# A minibinder against a DUF4145 domain, residue by residue

The binder covers a largely nonpolar surface on a DUF4145 domain-containing protein from the Telluria group. That surface takes in the target's C-terminal helix, a neighboring helix and the loop leading into that neighbor.

Target sequence: MGGMRPDLLPDQQWKLMLGSFIHEFSRLEAHVFILCARSIGTDDTRKLTFGKRLDRIKASLKQQSPANSEGMLGLLREARGLAEFRNGLLHNTAFHGMGGSAPQMEEMEARLQQLELLLDALALA

Starting binder, 65 residues: MSKETFAGAVLYILANSKGQSFEDLVRRLERLFKRAGYDVSREVAEAAVNGEFSAESLLEELEKA

The two are predicted to dock like this:
Amino acid sequence: MGGMRPDLLPDQQWKLMLGSFIHEFSRLEAHVFILCARSIGTDDTRKLTFGKRLDRIKASLKQQSPANSEGMLGLLREARGLAEFRNGLLHNTAFHGMGGSAPQMEEMEARLQQLELLLDALALA
Amino acid sequence: MSKETFAGAVLYILANSKGQSFEDLVRRLERLFKRAGYDVSREVAEAAVNGEFSAESLLEELEKA
């Protein structure tokens, strides 16, 4: 039962889902690292940000144009969206009084589900 | 993720998977479909692993689920 415990208070549920999201996102980072490293090697991959790693994987897919590559490009777009969401979480959590607000529980749940779906898809590869 | 993107991604990944047994791929694909909210039969998962779907025909199958 990944990030939901219905017996918890709403704030506790949100914090549990935040922790789950951060943990699962690190697994996504590992998958993206490996995919990028297959293309440009570990040392060069280590020098890149997550977003730049996605760019390199995307460029490789476009150069080779394998069958159904548009589906994989879609997954990379999903990964970028999750990274943007994570960055917003870090800014809002760290700078709560600077005009940002935490996302609602429904959004946290949707993003965690999106992330877990993406991880399951990448696990097939 | 749209059904279109999901169907295409599944086919891409299956075509590029290596070193996994048929049973392992079917089991993992069943789990993936369930997580995506599609109630498809094991036969659909087996057909996908066997390469029996195009992106369009898989999308049509997912529309029925």
């Amino acid at each position: 039962m990944g990030g939901m415990r219905p017996d918890l208070l709403p704030d506790q549920q949100w914090k549990l889902m935040l922790g789950s999201f951060i943990h699962e996102f690190s697994r996504l980072e590992a998958h993206v690292f490996i995919l990028c490293a297959r293309s440009i090697g570990t040392d060069d991959t280590r020098k890149l940000t997550f977003g730049k790693r996605l760019d390199r994987i995307k460029a490789s897919l476009k150069q080779q144009s394998p069958a159904n590559s548009e589906g994989m490009l879609g997954l990379l777009r999903e990964a970028r969206g999750l990274a943007e969401f994570r960055n917003g979480l870090l800014h809002n959590t760290a700078f709560h009084g600077m005009g940002g607000s935490a996302p609602q529980m429904e959004e946290m749940e949707a993003r965690l589900q999106q992330l877990e779906l993406l991880l399951d898809a990448l696990a097939l590869a | 993720m749209s059904k279109e993107t999901f169907a295409g991604a599944v086919l891409y990944i299956l075509a590029n998977s290596k070193g996994q047994s048929f049973e392992d791929l079917v089991r993992r694909l069943e789990r993936l479909f369930k997580r995506a909210g599609y109630d498809v039969s094991r036969e659909v998962a087996e057909a996908a692993v066997n390469g029996e779907f195009s992106a369009e025909s898989l999308l049509e199958e997912l529309e029925k689920a």

Nothing here has been tested at the bench, and the structures and all effects on binding are a model's predictions.

At the start, the binder's first helix lays Thr5 and Ala9 across the stretch from target Gly71 to Leu75. Binder Tyr12 sits by the target loop, and Ile13 meets the target's C-terminal end. The binder's second helix brings Arg28, Leu32, Arg35 and Ala36 against target residues between Glu116 and Leu124. Each mutant is made from, and compared with, the best design so far, which I call the incumbent.

## Where the helices meet

Alanine in place of Arg35, on the binder's second helix, is predicted to stabilize the complex. The arginine lies against target Leu117 and forms salt bridges with target Glu116 and Asp120, whereas alanine only grazes Leu117 and Asp120. Elsewhere, binder Leu14 gains contact with target Leu124. Exposed salt bridges often repay little of the cost of ordering and desolvating a long side chain, which may be why these are dispensable. This mutant becomes the incumbent.

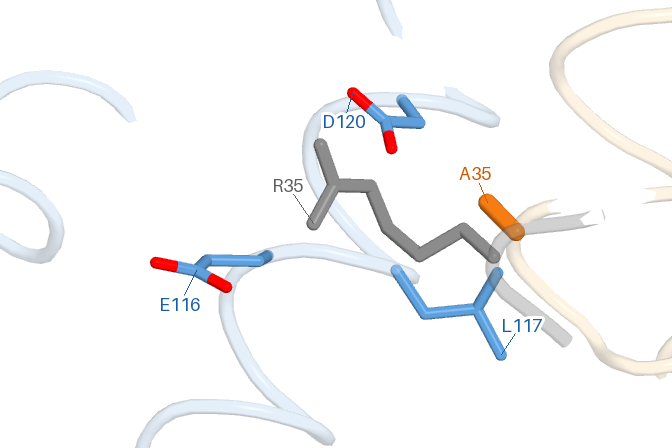
Alanine (orange, the new side chain) in place of binder Arg35 (gray, the old one), with target Glu116, Leu117 and Asp120 in blue. The close-ups each come from a single predicted structure, whose polar contacts are dashed; the text follows the consensus of the predictions, so the two can differ.

Isoleucine in place of Leu25, earlier in the same helix, is predicted to destabilize the complex. The leucine just reaches target Leu124, while isoleucine keeps no lasting contact with the target. Binder Leu14 also loses target Leu124 as Arg28 gains it, and binder Tyr12 shifts from target Pro66 to Ser69. Branching next to the backbone may disturb how the binder's own helices fit together. Leu25 stays.

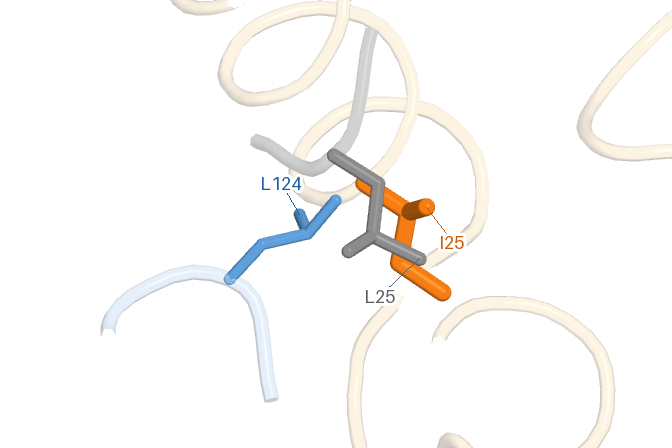
Isoleucine in place of binder Leu25, shown with target Leu124.

With lysine in place of Leu32, the prediction is a strongly destabilized complex. This second-helix leucine rests against target Asp120 and Ala121, and without it the model cannot place the binder reliably. A lysine near an aspartate looks appealing, but the likely cost is a charge in a spot that needs snug nonpolar packing. The mutation is dropped.

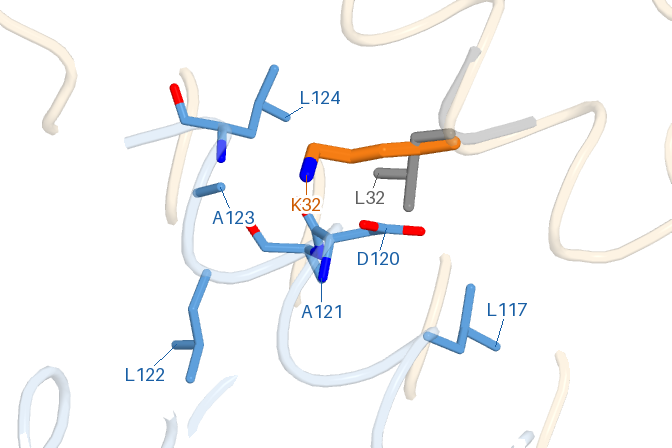
Lysine in place of binder Leu32, laid onto the earlier design's pose, with target Leu117 and Asp120 through Leu124.

On the first helix, valine in place of Ala9 is predicted to destabilize the complex. Valine keeps the alanine's contacts with target Gly71 and Leu75 and adds Met72. However, binder Met1 loses target Leu75, binder Tyr12 loses target Pro66, and binder Gln20 loses its hydrogen bond to the backbone of target Leu124, although binder Arg28 gains contact there. A glycine lets another helix approach closely, so the extra bulk probably nudges the binder out of position. Ala9 is kept.

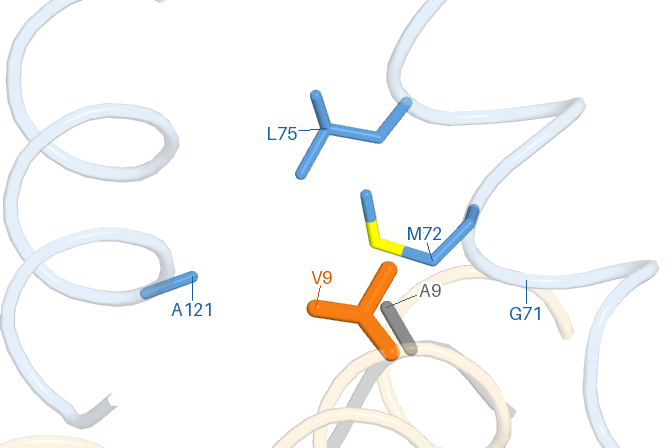
Valine in place of binder Ala9, with target Gly71, Met72, Leu75 and Ala121.

Isoleucine in place of Leu32 is predicted to destabilize the complex severely. The leucine's packing against target Asp120 and Ala121 gives way to no dependable binding arrangement. Since the two side chains are isomers, nonpolar character alone seems insufficient, and the position of the branch or leucine's greater liking for helices may matter. The incumbent stands.

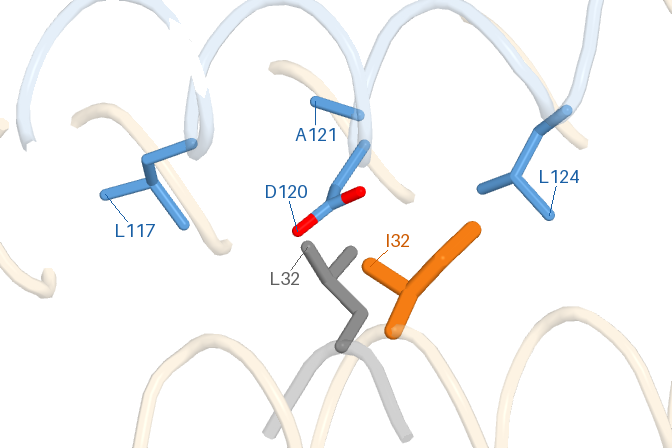
Isoleucine in place of binder Leu32, with target Leu117, Asp120, Ala121 and Leu124.

A turn away on the second helix, lysine in place of Arg28 is predicted to stabilize the complex. Arginine donates a hydrogen bond to the backbone of target Ala123, while lysine lies against target Leu124. The first helix adjusts too: binder Phe6 meets target Leu117, the backbone of binder Leu11 hydrogen-bonds to target Asn68, and binder Tyr12 reaches target Ser69. In exchange, binder Ala9, Tyr12 and Leu14 lose target Gly71, Leu61 and Leu124, respectively.

Both side chains offer positive charge near the C-terminal end of a target helix, where it is generally welcome. The slimmer lysine may simply fit better, though the scattered changes leave the cause uncertain. Lys28 is carried forward with Ala35.

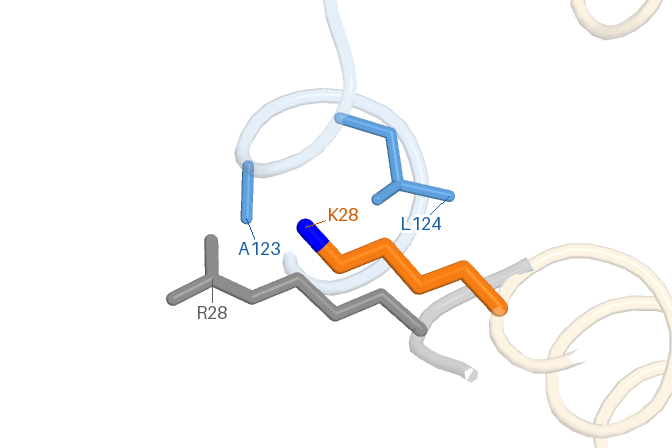
Lysine in place of binder Arg28, with target Ala123 and Leu124.

Phenylalanine in place of Leu32 brings a large predicted destabilization. In the incumbent, the leucine nestles among target Asp120, Ala121 and Leu124, but the mutant's placement is too uncertain to read contacts from. A rigid ring presumably cannot fill that space as leucine does, which agrees with the sensitivity to shape seen with isoleucine. Leucine remains.

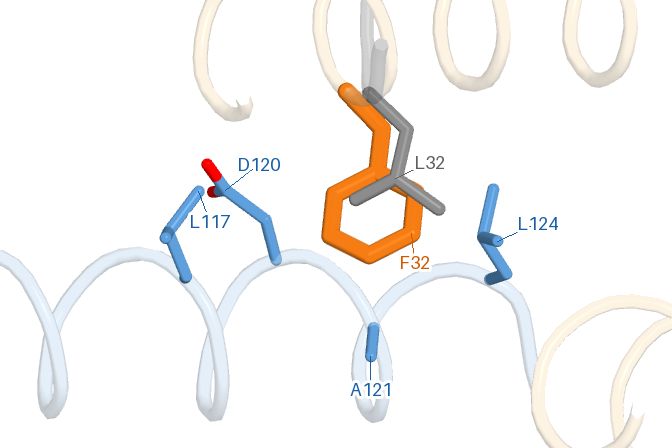
Phenylalanine in place of binder Leu32, with target Leu117, Asp120, Ala121 and Leu124.

## The first helix, between the target's loop and C-terminus

Aspartate in place of Tyr12 is predicted to destabilize the complex greatly. The tyrosine touches target Asn68, Ser69, Gly71, Met72 and Ala125. Aspartate gives up the packing with Met72 and Ala125 and accepts hydrogen bonds from the target backbone at Glu70, Gly71 and Met72, as it often does at the start of a helix.

Binder Ala9 regains target Gly71 and binder Gln20 bonds to the backbone of target Leu124, but binder Leu11 and Asn16 let go of target Asn68 and Ala67. The new hydrogen bonds apparently cannot pay for removing a ring and partly burying a charge. The incumbent keeps Tyr12.

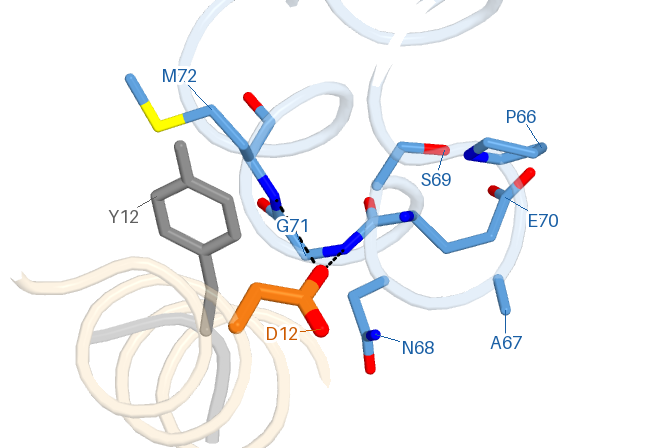
Aspartate in place of binder Tyr12, with the target stretch from Pro66 to Met72.

Next door, leucine in place of Ile13 is predicted to stabilize the complex greatly. Isoleucine contacts target Ala121, Leu124 and Ala125, all at the C-terminal end. Leucine keeps Ala121 and Leu124 and trades Ala125 for Met72 and Leu122, so it spans both target helices.

Binder Thr5, Tyr12 and Leu14 pick up target Gly71, Leu61 and Leu124, respectively, while binder Met1 loses target Leu75 and both Met1 and Phe6 leave target Leu117. Moving the branch one carbon outward probably lets the side chain reach deeper into the nonpolar groove. Leu13 joins Lys28 and Ala35 in the incumbent.

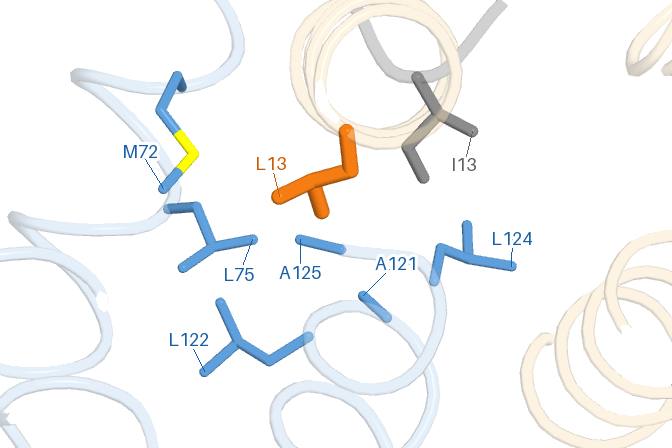
Leucine in place of binder Ile13, with target Met72, Leu75, Ala121, Leu122, Leu124 and Ala125.

## Around the rim

Leucine in place of Arg31, on the second helix, leaves the predicted stability about the same. The arginine's salt bridge to target Asp120 disappears, and leucine finds no consistent partner. As at position 35, pairing with this aspartate seems to add little overall. The mutation is not adopted.

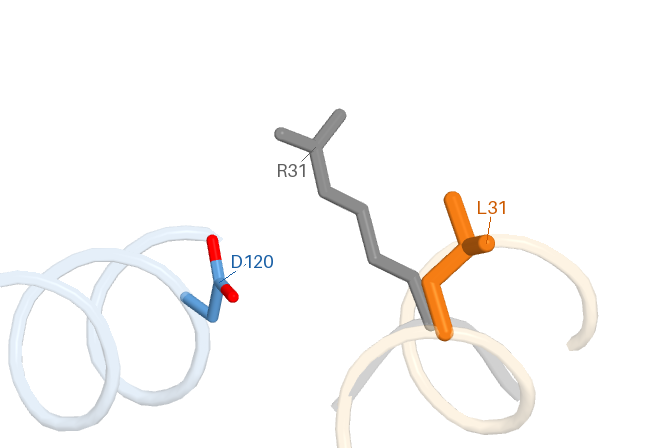
Leucine in place of binder Arg31, shown with target Asp120.

In the loop after the first helix, arginine in place of Lys18 is predicted to neither stabilize nor destabilize the complex. Either residue lies against target Arg38 and makes a backbone-to-backbone hydrogen bond with target Ala125. The new arginine brings its positive charge close to that of Arg38 without evident cost, perhaps because water screens the pair and the backbone bond is preserved. Lys18 stays.

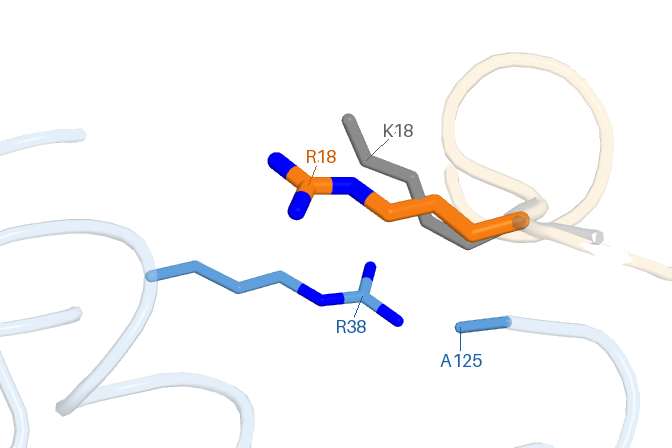
Arginine in place of binder Lys18, with target Arg38 and Ala125.

Glutamine in place of Gly8, on the first helix, makes no appreciable difference to predicted stability. Glycine only skims target Asn68 and Gly71, whereas glutamine settles against Asn68. Binder Met1 and Leu13 gain target Leu75, but Leu13 loses target Met72 and binder Thr5 loses target Gly71 and Gly74. The gains and losses plausibly cancel, and the incumbent is unchanged.

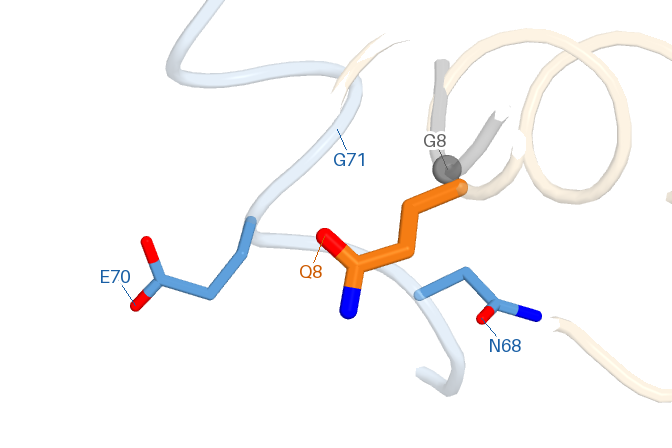
Glutamine in place of binder Gly8, with target Asn68, Glu70 and Gly71.

With glycine in place of Ala36, at the end of the second helix, the complex is predicted to be about as stable as before. Both residues make only glancing contact with target Leu117, so the methyl group probably contributes little. Binder Met1 gains target Leu75 and binder Leu32 gains target Leu124, to no net benefit. Ala36 is retained.

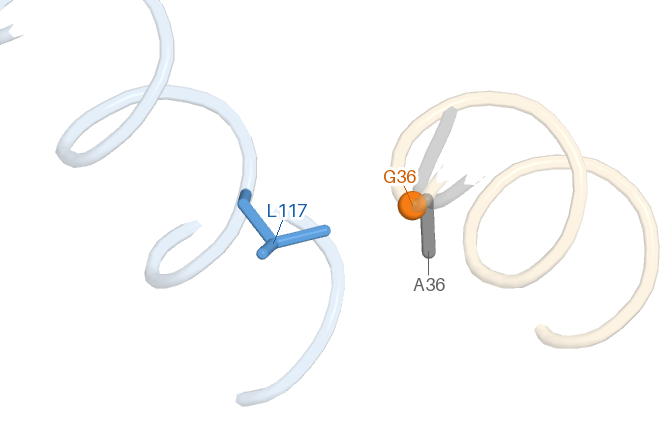
Glycine in place of binder Ala36, shown with target Leu117.

Aspartate in place of Ala35 is predicted to be neutral for the complex. Alanine's faint contacts with target Leu117 and Asp120 give way to a negative charge near Asp120. Tolerance of that pairing suggests a solvent-exposed position where charge counts for little, consistent with the arginine having been expendable. The incumbent keeps alanine.

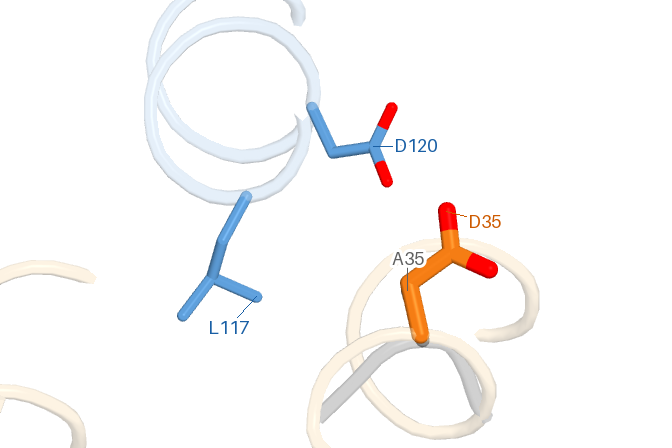
Aspartate in place of binder Ala35, with target Leu117 and Asp120.

On the binder's fourth helix, glutamate in place of Ala55 leaves predicted stability essentially unchanged. Alanine hardly reaches target Asn68, and glutamate forms a hydrogen bond with it. At an exposed edge, such a bond may merely replace those both groups already make with water. The mutation is set aside.

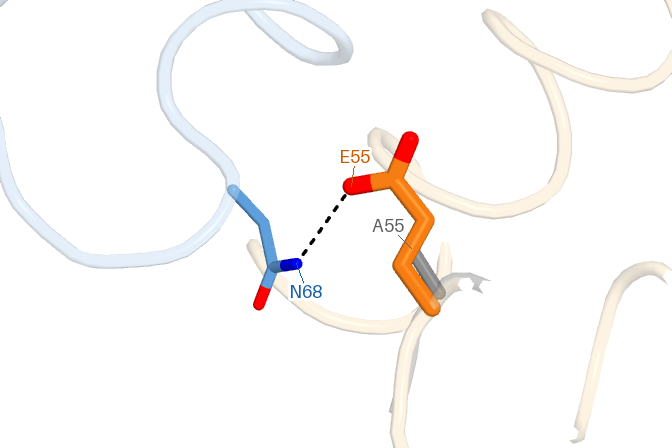
Glutamate in place of binder Ala55, shown with target Asn68.

## Across the nonpolar center

Lysine in place of Leu32, now in a binder carrying Leu13 and Lys28, is predicted to destabilize the complex sharply. The leucine here contacts target Leu117, Asp120 and Ala121, and the lysine mutant again yields no trustworthy placement. Better packing elsewhere apparently does not make up for losing it, so Leu32 stays.

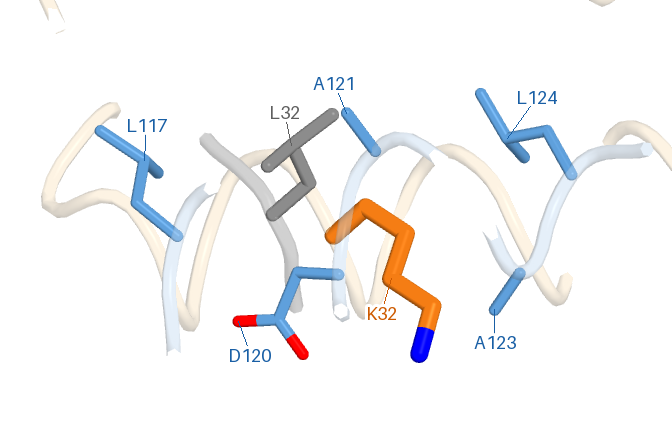
Lysine in place of binder Leu32, with target Leu117, Asp120, Ala121, Ala123 and Leu124.

For tryptophan in place of Leu13, the model predicts a much less stable complex. Leucine fits among target Met72, Ala121, Leu122 and Leu124, whereas the mutant cannot be positioned with any certainty. A groove that distinguishes leucine from isoleucine is probably too tight for an indole ring. Leu13 is kept.

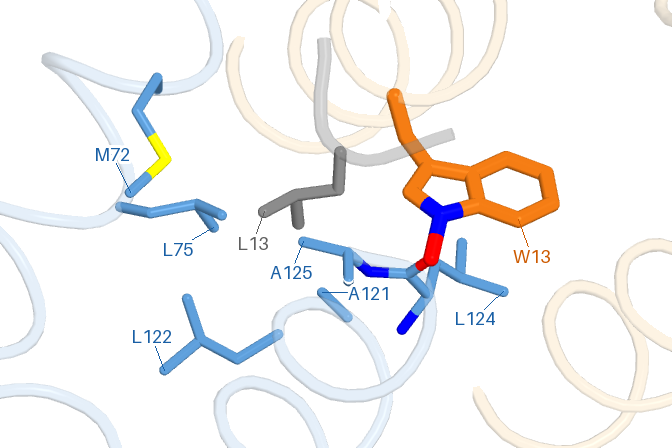
Tryptophan in place of binder Leu13, with target Met72, Leu75, Ala121, Leu122, Leu124 and Ala125.

Alanine in place of Leu29, on the second helix, has little predicted effect on stability. The leucine's contact with target Leu124 dwindles to a light touch, while binder Leu32 shifts from target Leu117 to Leu124. Other binder side chains surround Leu124 and may cover for the loss. The incumbent holds.

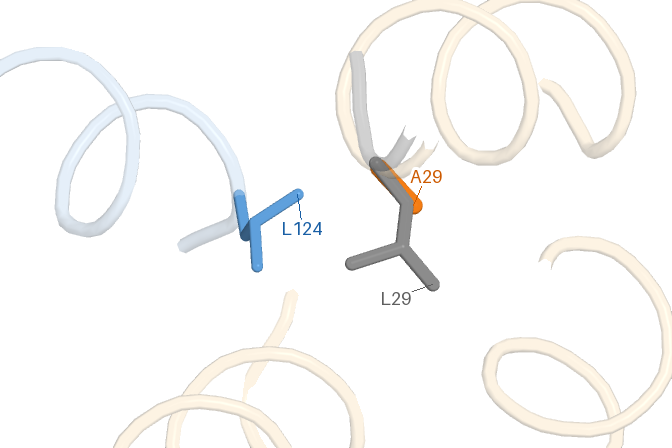
Alanine in place of binder Leu29, shown with target Leu124.

Phenylalanine in place of Tyr12 is predicted to leave the complex about equally stable. Both rings lie against target Leu61, Pro66, Asn68 and Met72. Taken with the aspartate mutant, this suggests that the ring does the work and the hydroxyl adds little. Tyrosine remains.

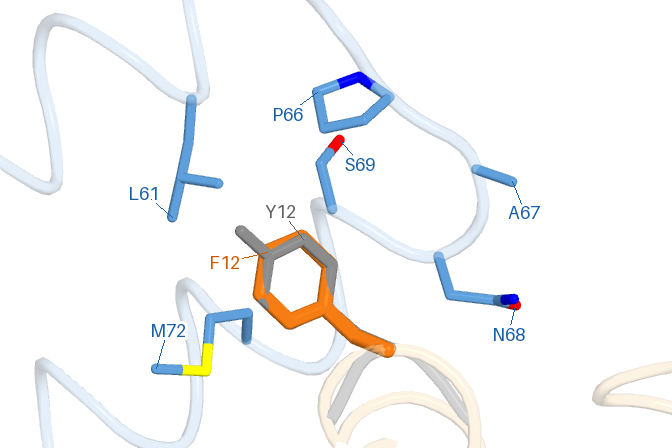
Phenylalanine in place of binder Tyr12, with target Leu61, Pro66 through Ser69, and Met72.

## The whole interface

The best design carries leucine in place of Ile13, lysine in place of Arg28 and alanine in place of Arg35. It is predicted to form a far more stable complex than the starting binder, and its interface is modelled with confidence.

Final sequence: MSKETFAGAVLYLLANSKGQSFEDLVRKLERLFKAAGYDVSREVAEAAVNGEFSAESLLEELEKA

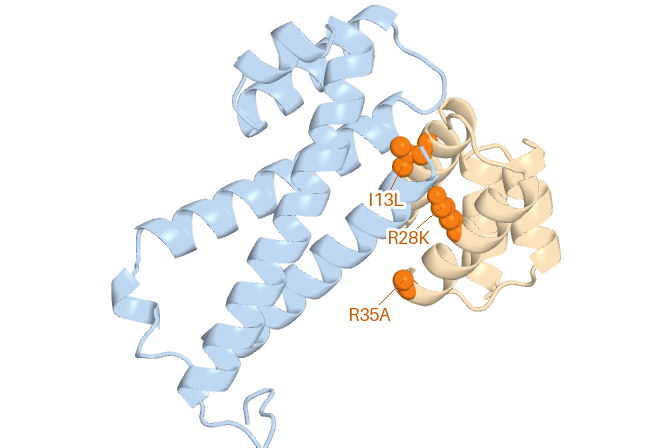
The final complex, with the target in pale blue, the binder in pale orange, and binder Leu13, Lys28 and Ala35 as orange spheres.

For this target, the predictions favor nonpolar side chains of closely matched shape. Binder position 13 wants leucine, reaching between target Met72 and Leu122, and position 32 wants leucine against target Leu117, Asp120 and Ala121. Position 12 wants an aromatic ring by the target loop, either tyrosine or phenylalanine. Around these, the model prefers alanine to valine at 9, leucine to isoleucine at 25, lysine to arginine at 28, and a short side chain to arginine at 35.

The predictions argue against extra bulk at 9, 13 or 32, isoleucine at 13, 25 or 32, and charge at 12 or 32. Positions 8, 18, 29, 31, 36 and 55 tolerate the one substitution tried at each, and salt bridges or added hydrogen bonds at the rim offer little predicted gain compared with a good fit in the groove.